The target was sarcosine oxidase subunit gamma from Alphaproteobacteria.

Target sequence: MGSACVFDKPERLSALSGVIEPGTFGRKITGGPGITLRERPNLSIIQVAAYADTAEETGAVIQDLIGVLPPPEPNRSIMVDSIQICWIAPHKWWIIETDQRHGAEFIAGHLGNGAAVTSQGHGRSCIRLSGPSARDLLPKGCTLDFHPSRFSAGHCAQTSLGHSNALINCIDDEPIFDLYVFRSYAVSFWEWIADAAGEFGYQVSSSPEHG

Starting antibody Fv, numbered sequentially along each chain: VH: QVQLVQSGAEVKKPGSSVKVSCKASGYKFKARLMHWVRQAPGQGLEWIGYIRPGFGVTEYNQKFKDKATITADESTNTAYMELSSLRSEDTAVYYCARLNLLDDYWGQGTLVTVSS VL: DIQMTQSPSTLSASVGDRVTITCSASSSIDSVHWYQQKPGKAPKLLIYTTSKLQSGVPARFSGSGSGTEFTLTISSLQPDDFATYYCHQSNSLPYTFGQGTKVEVK

Folding the sequences together gives this model.
């Protein structure tokens, strides 16, 4: 018995193709670099926008289809396996996956007129920021308080970071942050974060083709 | 408390049909998928399909597409699965279930026996 | 369709034994779920998302794996653990189960 649906997705170059060079850069730090940077290319990002009176039902549908309940509280996120769901506005979430389980049309079909479902991944670039100095780097371009008591795993925020609008998601308290910017700003954002990371020493890791 | 209560065992002749019910309580029936799974005697589990009761959206395993029809009645919080053109190999226990990461609830099973 | 193949099909063991059951997927998937079923009863979820224990499941149960290979381990088999175990994938339609592994008294 065959699969119900197969998507052929054209391979495309990341906006950062030819810009990101793996290696160790910046200041030499005893114990190794304070920062690790990695691109997460070709992510599936699906935006789900419900109404106030459909949000609970929409969340239940997502849980049934994806296995993860979208967080109802503002500026919260959740990660289960390779799936992240970020609250981005009242009754609006991003479902972020390295390998898409269901496309936007399939999810929309289960929600009817109760929510709008759109694909966002083609217009976004993601940089994973980690390392012991990550919480010292972020304030160089952002006014949010990144102290672990104020911004920890499961917190996310949309704000300016450097000279770009970004969604910042803290996925682990080591820490690990995923930083999402518009594709058109990806090169300038990379240049900013690499420069900001210089004082801490940074490693650029090789990226998988997806995620 | 979530409960899924299925209709009783059925004995049917080949060529007939049967409709198994699954009455749900303790949650918002309209909002959640209801799955059907079968288990032939001495055999493993096979996923048949599911329904989203609120809109009647269904998905079926291709193997069962021409055998099973899954429906729901929101006014009674009851899911149904109708099996048509019954044959002896359709003899199995049929379960309704909620299958997701945090909620695992199964009906008690309905034995459908097809014999002459 | 993603086929889920369990090994072994039947396993004889004694109380206290370490039991390992494997599940192979015909193509790469993110995760599997593990169910326990006793005769005459509905299946019961033990492990979800490869390694996370369902509420009320004893710590002797654990799961691991990635890609196409996944395992369920019972660290010290108890009398209540003689049952049939199924792996399950819900990553792509149609959803599928492994054929089952019966753990029986040696």

All structures and binding effects here were predicted from modelled interfaces, and none was measured.

## Variant 1

Following VH valine 57 to threonine, VH leucine 102 to glycine and VL leucine 93 to isoleucine, predicted affinity decreased sharply against the starting design, the first reference. VH Val57 had rested against target His110 and VL Leu93 against target Phe106, while VH Leu102 grazed target Gln63. No reliable pose emerged, so disturbed packing against the two rings was only a possible cause.

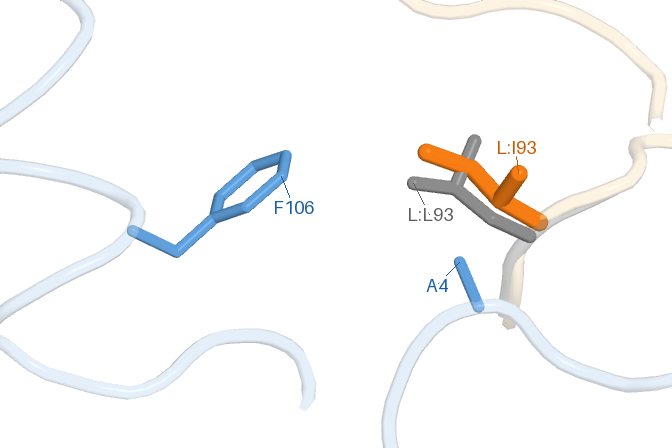
VL leucine 93 to isoleucine, overlaid on the reference pose, with the old side chain gray, the new one orange and target Ala4 and Phe106 blue. The close-ups each come from a single predicted structure, whose polar contacts are dashed; the description keeps to bonds found in a majority of the models.

## Variant 2

With VH arginine 32 to glutamine, VH leucine 101 to phenylalanine and VL leucine 93 to isoleucine, predicted binding went far down. VH Arg32 had formed a salt bridge with target Asp64 and a hydrogen bond with Gln63, and VH Leu101 had lain against target Gly67. Neutral glutamine cannot keep a salt bridge, which may partly explain why the complex could not be modelled convincingly.

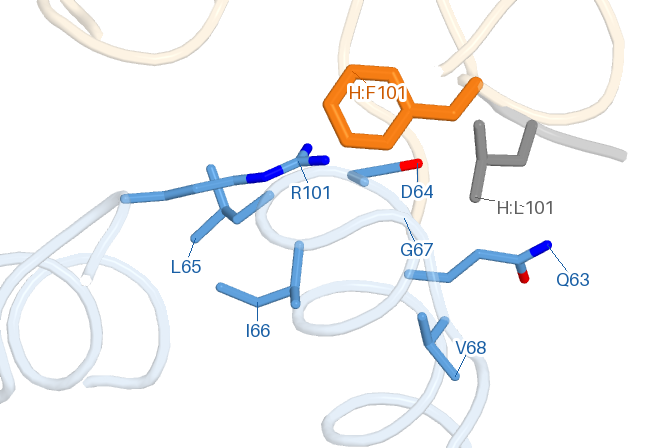
VH leucine 101 to phenylalanine, with target Gln63 through Val68 and Arg101.

## Variant 3

Where VH alanine 31 went to serine, VH tyrosine 50 to leucine and VL asparagine 91 to glutamate, computed affinity fell steeply. The reference had hydrogen bonds from VH Tyr50 to target His110 and from VL Asn91 to target Arg101. Losing the tyrosine hydroxyl plausibly hurt, but there was no trustworthy pose to check.

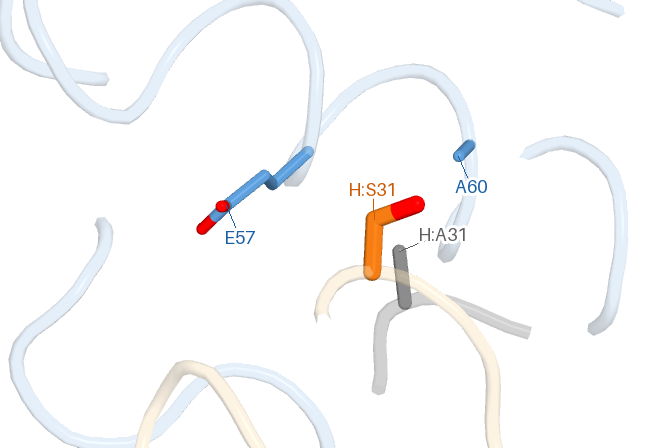
VH alanine 31 to serine, beside target Glu57 and Ala60.

## Variant 4

Once VH alanine 31 to isoleucine and VH leucine 101 to lysine were in place, the binder was predicted to bind more tightly. VH Ile31 sat against target Glu57 as alanine had, perhaps covering more of its aliphatic stem. VH Lys101 only brushed target Gly67, while VH Asn100 gained packing against target Gln63. Neither mutation could be credited alone, and both entered the new reference.

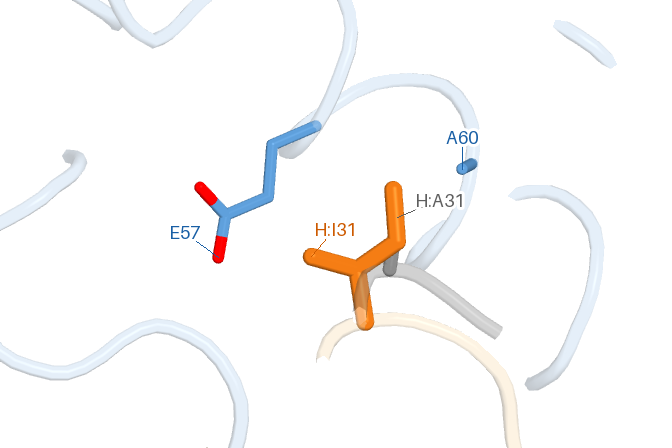
VH alanine 31 to isoleucine, beside target Glu57 and Ala60.

## Variant 5

After VH arginine 32 to asparagine, VL serine 90 to isoleucine and VL leucine 93 to isoleucine, modelled affinity decreased greatly against the reference. The variant lacked the charge that had paired with target Asp64 and reshaped the side chain lying against target His102 and Phe106. Either could have mattered, since no dependable pose was found.

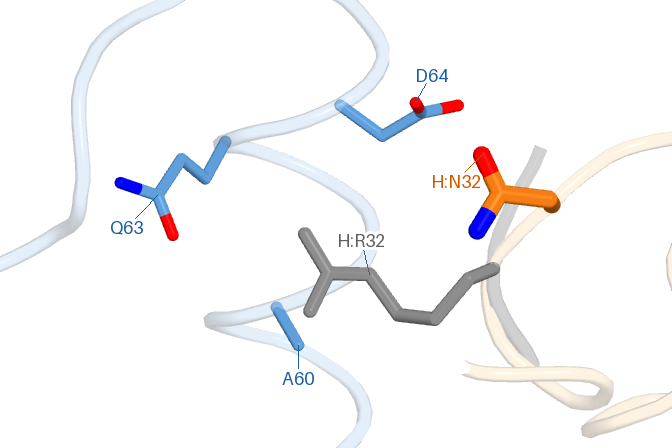
VH arginine 32 to asparagine, with target Ala60, Gln63 and Asp64.

## Variant 6

With VH lysine 101 to asparagine, VL serine 31 to tyrosine and VL serine 92 to leucine, predicted binding went up, and all three were carried forward. VL Ser31 had hydrogen-bonded to target Asp81. The tyrosine instead bonded to the backbone of target Ile66 and packed against Val80 and Ile83, a sensible fit for a ring with a polar tip.

VL Leu92 leaned on target Arg101, where serine had made no steady contact, and VH Asn101 skimmed target Gln63 and Asp64. Elsewhere, VL Ser28 and Asp30 gained hydrogen bonds and VH Tyr50 gained packing, while VH Asn100 lost its packing against target Gln63. The new tyrosine looked the likeliest contributor, but was never tested alone.

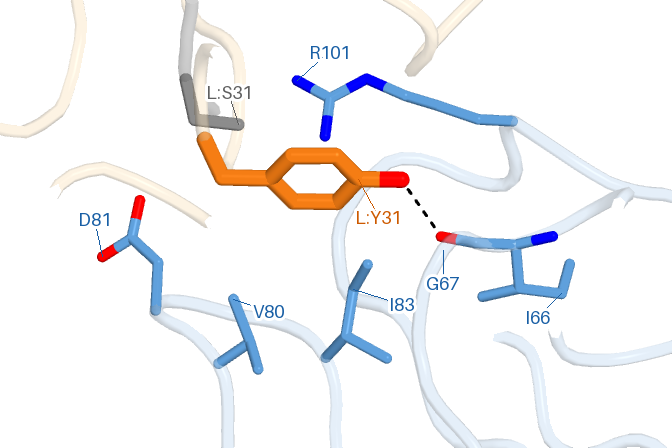
VL serine 31 to tyrosine, with target Ile66, Val80, Asp81 and Ile83.

## Variant 7

Where VH phenylalanine 55 went to proline, VH leucine 102 to glutamate and VL threonine 49 to asparagine, expected affinity was roughly preserved. VH Pro55 gave up packing against target Leu111 and Gly112, and VL Asn49 left target Val80, but VH Glu102 gained a hydrogen bond to target Gln63. These changes may have cancelled, or each mattered little. The reference stayed unchanged.

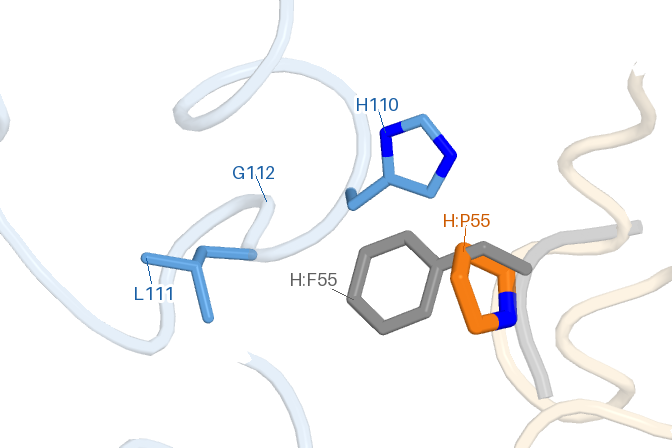
VH phenylalanine 55 to proline, with target His110, Leu111 and Gly112.

## Variant 8

Once VH leucine 33 to histidine and VL serine 90 to tryptophan were introduced, the binder was predicted to bind far more loosely. VH Leu33 had held target Asp64 through packing and a backbone hydrogen bond, and VL Ser90 had just reached target Leu65. The new rings may have crowded this helix, though the variant's placement was uncertain.

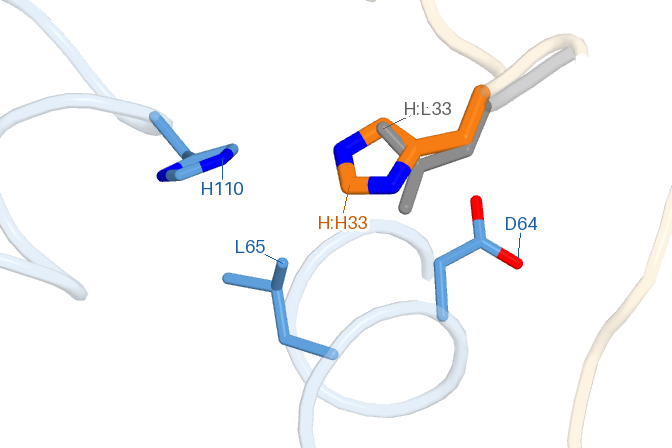
VH leucine 33 to histidine, overlaid on the reference pose, with target Asp64, Leu65 and His110.

## Variant 9

Following VH tyrosine 50 to glutamine, VH arginine 52 to histidine and VL tyrosine 95 to leucine, computed affinity decreased heavily. VH Tyr50 and Arg52 had both hydrogen-bonded to target His110, the arginine to its backbone while also contacting target Val61. The shorter replacements might not have reached, but no credible pose showed this.

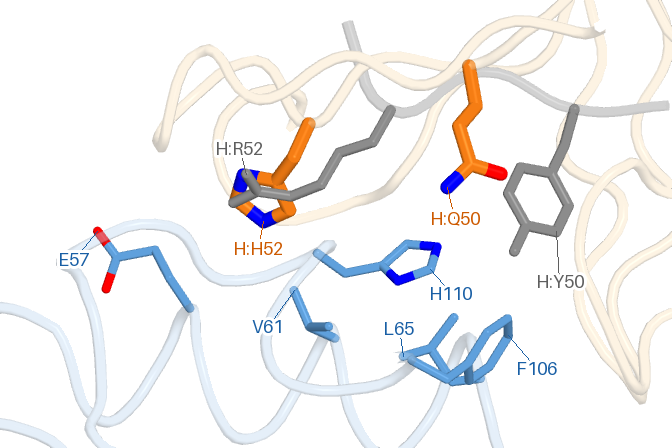
VH arginine 52 to histidine and tyrosine 50 to glutamine, with target Glu57, Val61, Phe106 and His110.

## Variant 10

With VH arginine 32 to glutamate, VH arginine 52 to leucine and VL serine 28 to lysine, predicted binding went a long way down. An acid replaced the partner of target Asp64, and leucine could not supply arginine's hydrogen bond to the backbone of target His110. Charge repulsion was a reasonable suspect, although the modelling settled on no clear complex.

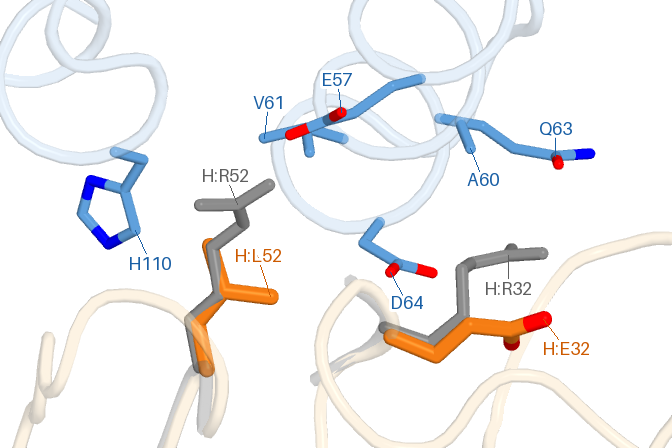
VH arginine 32 to glutamate and arginine 52 to leucine, overlaid on the reference pose, with target Glu57, Val61, Asp64 and His110.

## Variant 11

Where VH arginine 32 went to aspartate, VH leucine 33 to isoleucine and VH leucine 102 to glutamine, modelled affinity dropped sharply. The first two positions had both gripped target Asp64, so a like charge next to a beta-branched side chain probably spoiled that fit. Again, no reliable pose resulted.

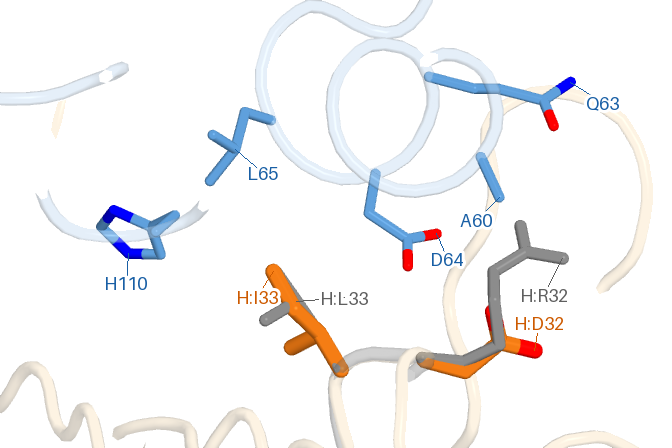
VH leucine 33 to isoleucine and arginine 32 to aspartate, overlaid on the reference pose, with target Ala60, Gln63 and Asp64.

## Variant 12

Once VH lysine 30 to asparagine, VL leucine 92 to serine and VL tyrosine 95 to valine were made, the binder was predicted to bind more tightly, and this became the reference. The restored VL Ser92 now hydrogen-bonded to target Arg101, where leucine had only packed. VL Asn91 gained packing against that arginine but lost a backbone hydrogen bond with target His102.

VH position 30 made no steady contact before or after, and VL Val95 lost tyrosine's faint touch on target Leu65. A polar partner may have suited the arginine, but the same serine had been idle earlier, so the contacts explained the gain only partly.

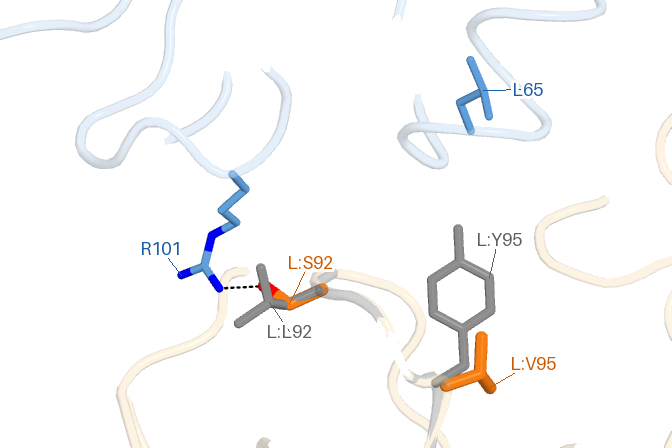
VL leucine 92 to serine and tyrosine 95 to valine, with target Leu65 and Arg101.

## Variant 13

After VH asparagine 101 to tyrosine, VL tyrosine 31 to lysine and VL leucine 93 to valine, predicted affinity decreased greatly. Lysine removed the ring that had covered target Val80 and Ile83, and valine shortened the side chain facing target Phe106. Without a convincing pose, lost hydrophobic packing remained an inference.

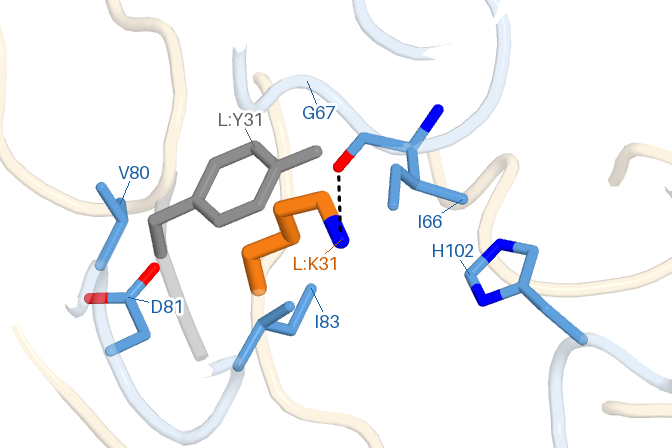
VL tyrosine 31 to lysine, with target Ile66, Val80, Asp81 and Ile83.

## Variant 14

With VH asparagine 100 to threonine, VL tyrosine 31 to tryptophan and VL serine 90 to glutamate, computed binding went steeply down. VH Asn100 and VL Tyr31 had hydrogen-bonded to the target backbone at Asp64 and Ile66, respectively. Both bonds may have been lost, and glutamate may have put a charge near nonpolar target Leu65, but the pose was too uncertain to tell.

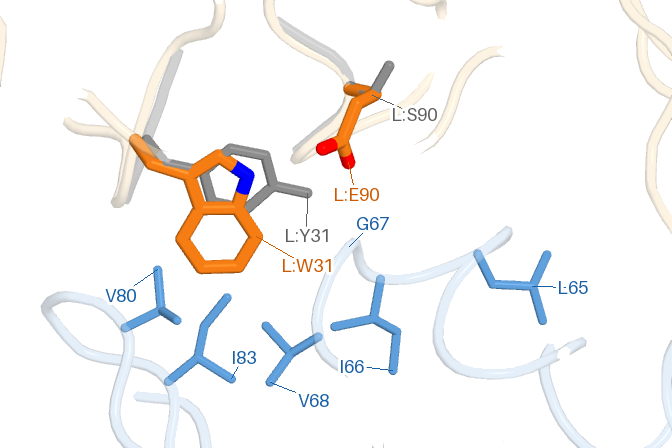
VL tyrosine 31 to tryptophan and serine 90 to glutamate, overlaid on the reference pose, with target Leu65, Ile66, Val80 and Ile83.

## What the predictions favored

Variant 12 was the best overall, with a confidently modelled interface and far better predicted binding than the start. It differed from the start by VH Asn30, Ile31 and Asn101 and VL Tyr31 and Val95.

Final sequence: VH: QVQLVQSGAEVKKPGSSVKVSCKASGYKFNIRLMHWVRQAPGQGLEWIGYIRPGFGVTEYNQKFKDKATITADESTNTAYMELSSLRSEDTAVYYCARLNNLDDYWGQGTLVTVSS VL: DIQMTQSPSTLSASVGDRVTITCSASSSIDYVHWYQQKPGKAPKLLIYTTSKLQSGVPARFSGSGSGTEFTLTISSLQPDDFATYYCHQSNSLPVTFGQGTKVEVK

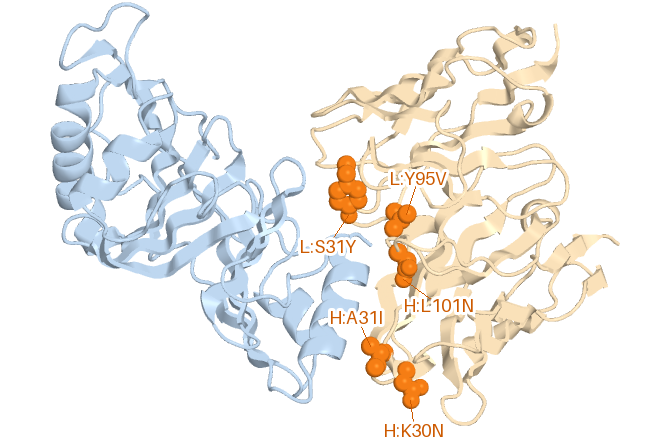
The final complex, with the target pale blue, the binder pale orange and side chains that differ from the start as orange spheres.

The predictions favored surrounding target Asp64 with a positive VH Arg32, an aliphatic VH Leu33 and a hydrogen-bonding VH Asn100. They also favored long hydrogen-bond donors, VH Tyr50 and Arg52, at target His110. In the final model, target Glu57 paired with that arginine and packed against the bulkier VH Ile31.

On VL, the preferred arrangement put the Tyr31 ring over target Val80 and Ile83, Leu93 against target Phe106, and acidic Asp30 and polar Asn91 and Ser92 around target Arg101. VH positions 55 and 102 and VL position 49 tolerated one joint change.

The mutations to avoid were those removing or reversing the VH Arg32 charge, enlarging VL Ser90, or replacing VH Leu33, Tyr50 or Arg52 or VL Tyr31 or Leu93. Each always came with a large predicted loss, though always alongside other mutations, so its own cost remained an inference.